# Fitting a nanobody to a Herbidospora hydrolase

A phenylalanine sits beside a proline, where a loop meets a helix, on our target, an alpha/beta fold hydrolase from Herbidospora.

Target sequence: MMITTSRDGTTLAYDRVGEGPPVIVVLGVFNERAAGLPLAEALADHFTVFVYDRRGRGGSGEVALPYRIADEVDDLKAMIEAAGGEAAVFGYSSGGLLALKALLDGARITRLALYEPPYQNENPSPADHAGHLTELVSQGRREEAVEYFQLKIIGMPPHMVEEAKNAPFWRRLEALAPSSVYDALLVTDRELPDQLAALRPPPTLVLDGAASPDRLRGMVGALGTAVAGAHVVALDGQTHTIDPEVTGPIVRAFFTG

Starting nanobody: DVQLVESGGGLVQAGGSLRLSCAASGFTSSDPNMYWGRQAPGKGREWVSGIDVLYGDTAYAKSVKGRFTISRDNAKNTLYLQMNNLKPEDTALYYCARGELIIFTSLYWGQGTQVTVSS

All structures and binding effects here are a model's presumably reasonable guesses, not measurements. Numbering is sequential along each chain, and mutated positions always belong to the binder. Each variant is built on and compared with the current lead, initially the starting nanobody, which has no reliable placement on the target and thus no contacts to describe.

## The three binding loops

Judge the variant with Y to L at position 55 in CDR2 and T to E at position 105 in CDR3: does binding drop?

Result: Yes, it is predicted to drop. The placement stays uncertain, so contacts offer no explanation.

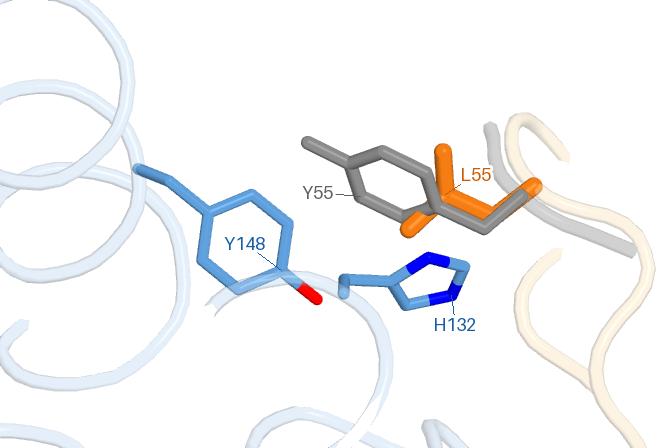
Y to L at position 55 near target H132 and Y148, with the old binder overlaid on the new pose (old side chain gray, new orange, target residues blue). Each close-up shows one of several predicted models, with close polar atoms joined by dashes; only those that persist from model to model count as bonds in the text.

Would T to H at position 28 in CDR1, with I to W at position 103 in CDR3, tighten or loosen the grip?

Result: Neither, likely. The larger side chains leave the modelled placement unsettled and are not kept.

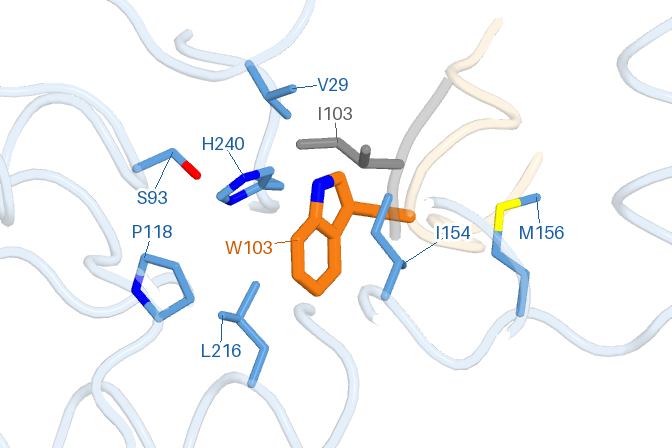
I to W at position 103 among target residues including V29, I154 and H240.

Is Y to Q at position 55, on its own, positive, negative or null for affinity?

Result: Negative, the prediction says, again without a dependable pose. Both variants lacking this tyrosine fare worse, suggesting that its ring is useful.

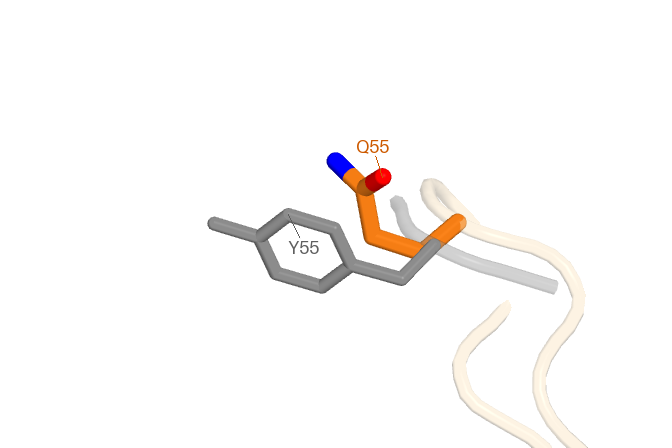
Y to Q at position 55, with the old binder overlaid and no target residue near enough to draw.

Judge a CDR2 pair, G to M at position 50 and D to M at position 52: does binding drop?

Result: Yes, predicted binding drops. No clear pose emerges to show whether added bulk or lost charge matters.

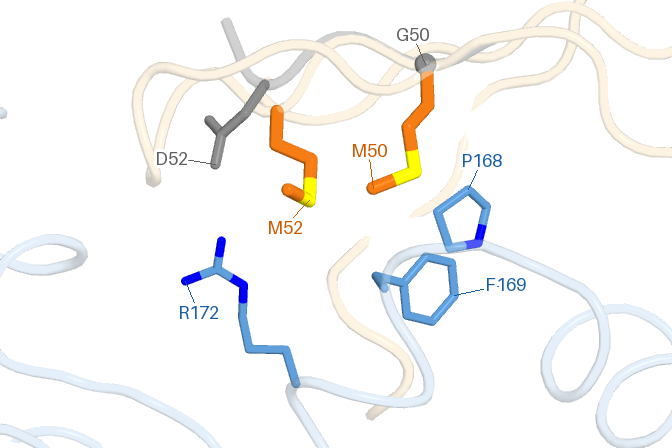
G to M at position 50 and D to M at position 52 near target P168, F169 and R172, with the old binder overlaid.

Would D to W at position 52, with F to I at position 104 in CDR3, tighten or loosen the grip?

Result: Loosen it, by prediction. The binder still finds no definite seat, so the cause stays open.

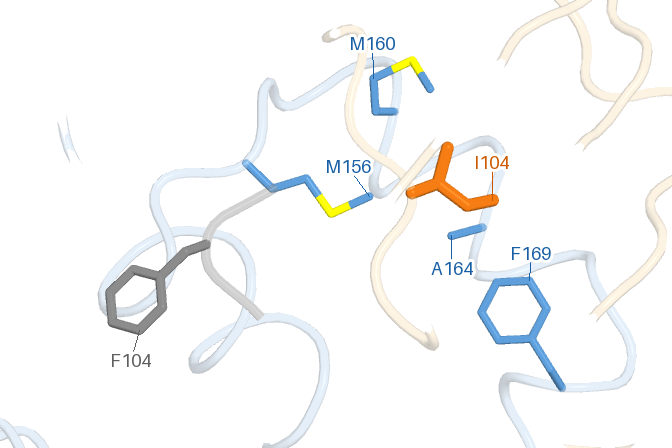
F to I at position 104 near target M156, M160 and F169, with the old binder overlaid.

How would you rate F to Y at position 104 for affinity: positive, negative or null?

Result: Positive in the model, and this variant becomes the current lead. The binder now has a credible pose, with Y104 against target I154, L216, M219 and H240. Tyrosine keeps the ring, and its hydroxyl may suit a partly exposed edge of this greasy patch, though no hydrogen bond appears.

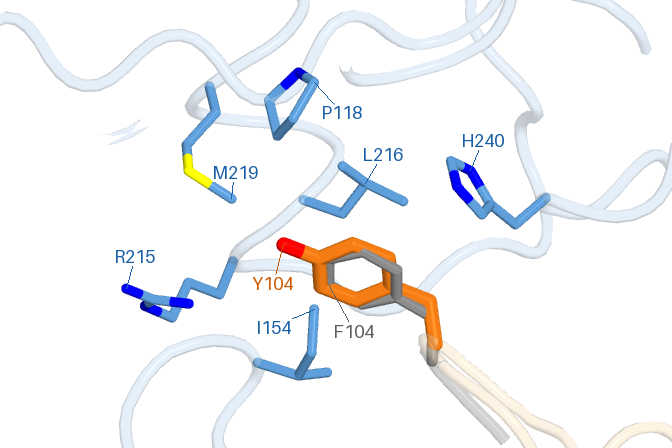
F to Y at position 104 beside target I154, L216, M219 and H240.

## CDR1 and the target's P168 and F169

Binder N33 rests against target F169. Does binding drop with N to I at position 33?

Result: Yes, it is expected to drop, and the pose becomes uncertain. A hydrophobic residue seems a natural partner for phenylalanine, but branched isoleucine may fit this space poorly.

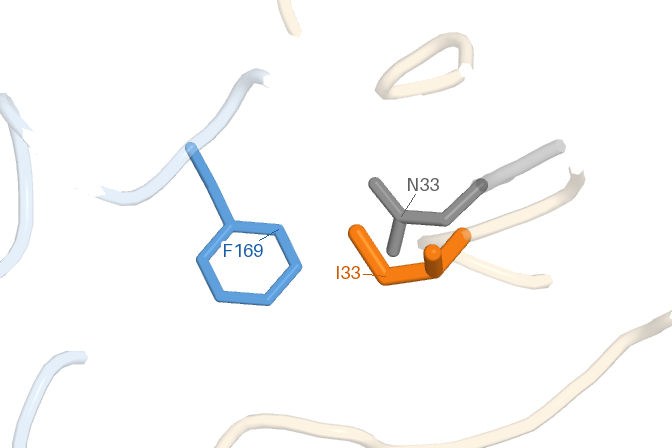
N to I at position 33 beside target F169.

Binder Y35 leans on target P168. Would Y to W at position 35 tighten or loosen the grip?

Result: Loosen it greatly, the model predicts. The binder loses its defined placement, perhaps because the double ring is too large here.

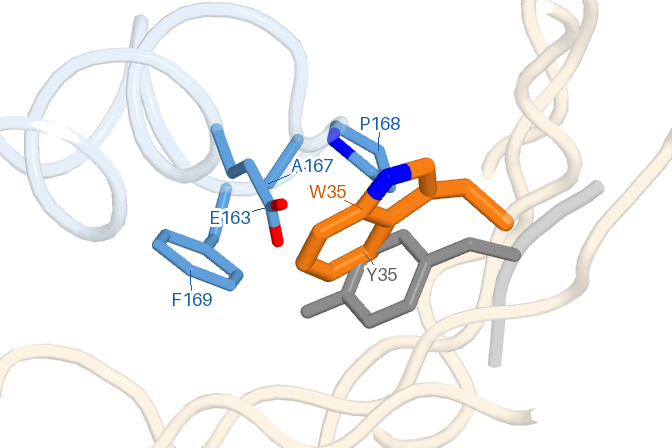
Y to W at position 35 near target E163, A167, P168 and F169.

## CDR3 and CDR2 across the site

In CDR3, E100 grazes target T241 and T105 lies against target M160. Is E to D at position 100, with T to P at position 105, positive, negative or null?

Result: Strongly positive for predicted affinity, and both mutations enter the current lead. D100 still only grazes target T241, while P105 meets target M156 as well as M160. Binder T28, S30 and L54 gain contacts with target E245, P38 and A35 respectively, while binder Y35 and D57 leave target P168. Proline may stiffen the loop and offer the methionines a nonpolar ring, but neither mutation is tested alone.

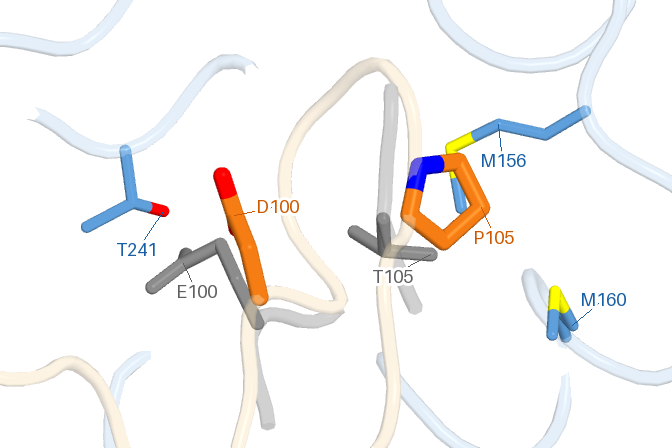
E to D at position 100 and T to P at position 105, with target M156, M160 and T241.

Binder G50 skims target P168, while binder D52 presses on that proline and forms a salt bridge with target R172. Judge G to I at position 50 with D to Y at position 52: does binding drop?

Result: Yes, predicted binding falls sharply, and no trustworthy pose remains. Losing the charge pair and crowding the proline are both plausible causes.

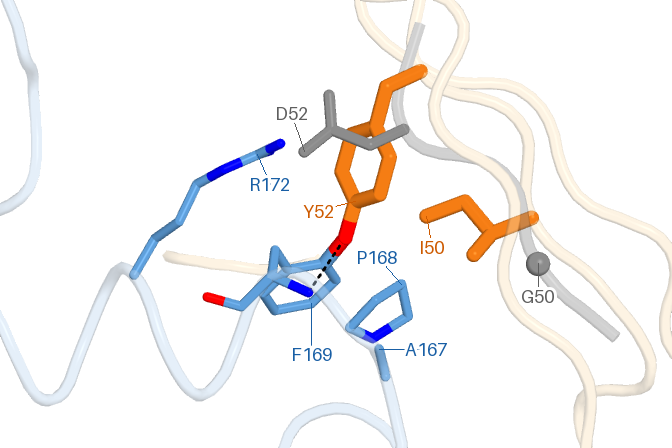
G to I at position 50 and D to Y at position 52 near target P168, F169 and R172.

In CDR2, T58 brushes target P168. In CDR3, I102 nestles against target F30, F169 and L173, with a backbone hydrogen bond to target Q150. Would T to S at position 58 plus I to L at position 102 tighten or loosen the grip?

Result: Loosen it considerably, as computed. S58 keeps its light touch, and L102 loses only target F30. Binder S30 leaves target P38 and P244, although binder S29 reaches target D243 and binder D100 hydrogen-bonds to target T241. Leucine's different branching may spoil the fit, but the serine could also contribute.

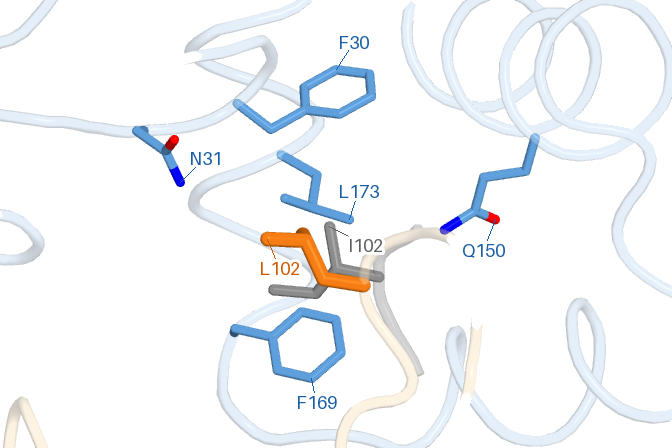
I to L at position 102 near target F30, Q150, F169 and L173.

## CDR1 and its neighbouring loops

Binder N33 touches target F169, and binder I103 sits against target V29, I154 and H240. How do you rate N to G at position 33 with I to G at position 103?

Result: Negative for expected affinity. G33 has no stable contact, and G103 merely brushes target I154 and M156. Binder L101 gains a backbone hydrogen bond to target Q150 but leaves target F169, while binder T28 and S30 lose target E245 and P244. Removing the isoleucine probably leaves a hydrophobic hollow unfilled.

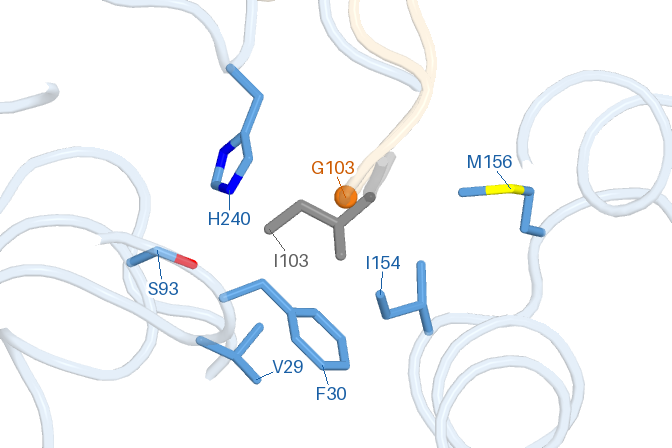
I to G at position 103 near target V29, I154, M156 and H240.

In CDR3, S106 contacts target T239. Judge S to H at position 106, again paired with N to G at position 33: does binding drop?

Result: No, it climbs in the prediction, and this becomes the current lead. H106 retains target T239, and G33 again has no steady partner. Binder S29 gains target D243, while binder S30 loses its packing with target P38 and P244, and binder Y104 loses target M219. These contacts do not clearly explain the gain, and neither mutation can claim it alone. Glycine seems tolerable at 33, which points to position 103 for the previous loss.

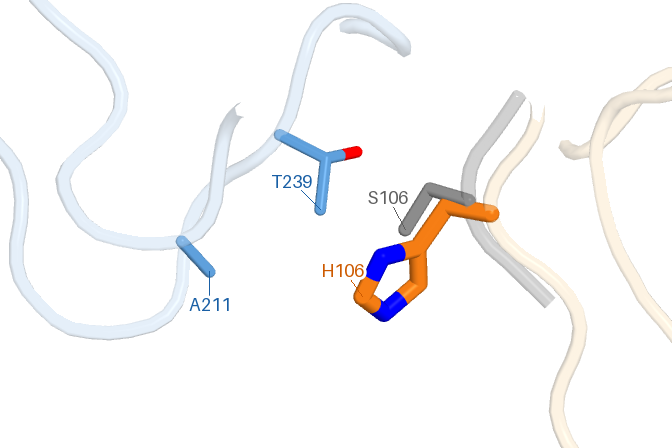
S to H at position 106 beside target A211 and T239.

Binder I102 still holds target F30, F169, L173 and Q150. Would I to M at position 102 tighten or loosen the grip?

Result: Neither, the model suggests, so isoleucine stays. M102 keeps all four partners, perhaps because its flexible chain adapts to the pocket. Binder D57 adds a salt bridge to target R172 and binder I103 reaches target F30, without evident benefit.

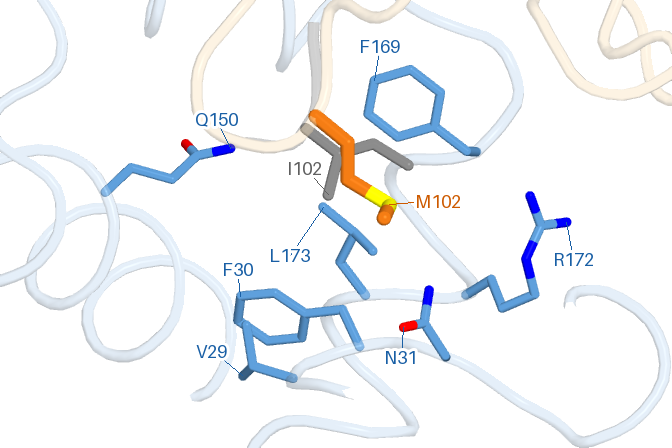
I to M at position 102 near target F30, Q150, F169 and L173.

In CDR1, S30 lightly touches target P38, T241, I242 and P244, while binder G50 skims target P168. Is S to I at position 30, with G to I at position 50, positive, negative or null?

Result: Strongly negative for modelled affinity. I30 grazes only target T241. I50 presses against target A167 and P168, and binder D52 loses its packing on that proline. Every variant enlarging position 50 fares worse, which suggests crowding, though each carries a second mutation.

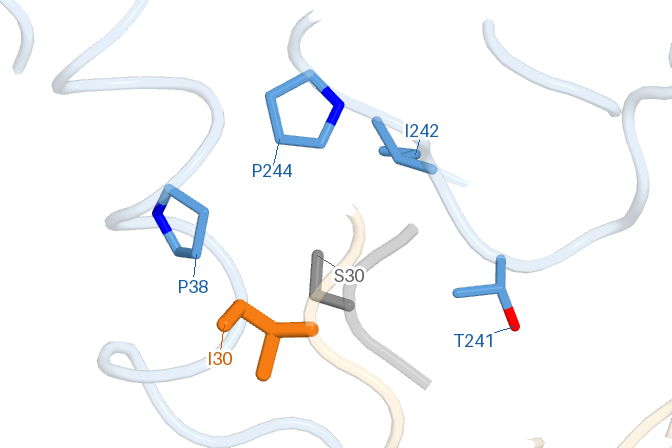
S to I at position 30 near target P38, T241, I242 and P244.

## The whole interface

The best design carries N to G at position 33, E to D at 100, F to Y at 104, T to P at 105 and S to H at 106. It has a confidently modelled interface and is predicted to bind far better than the start.

Final sequence: DVQLVESGGGLVQAGGSLRLSCAASGFTSSDPGMYWGRQAPGKGREWVSGIDVLYGDTAYAKSVKGRFTISRDNAKNTLYLQMNNLKPEDTALYYCARGDLIIYPHLYWGQGTQVTVSS

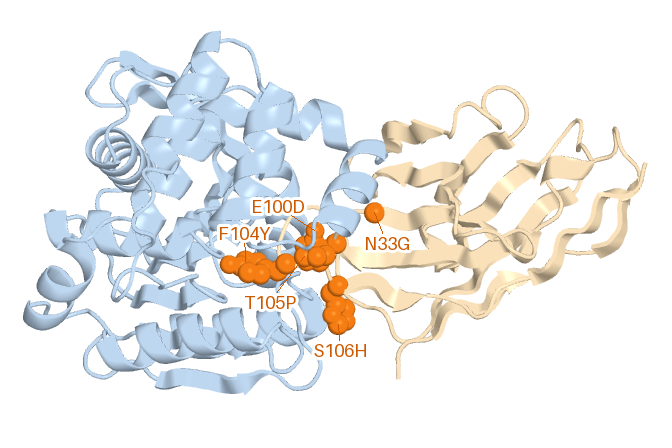
The final complex, with the target pale blue, the binder pale orange and mutated side chains as orange spheres.

The predictions favor a largely hydrophobic CDR3. Binder L101 and I102 cover target F169, I103 and Y104 share target I154 and H240, and P105 and L107 meet target M160. Isoleucine or methionine suits position 102, a substantial nonpolar side chain suits 103, and tyrosine suits 104. Binder D100 with P105, and G33 with H106, are favored as pairs.

Around that core, the predictions favor keeping binder Y35 against target F169, binder D52 paired with target R172, and binder Y55, which hydrogen-bonds to target E32 and lies against target A34 and R172. They discourage isoleucine at 33 and tryptophan at 35 and, less certainly because these come from paired mutations, bulk at 50 or 52, leucine at 102 and glycine at 103.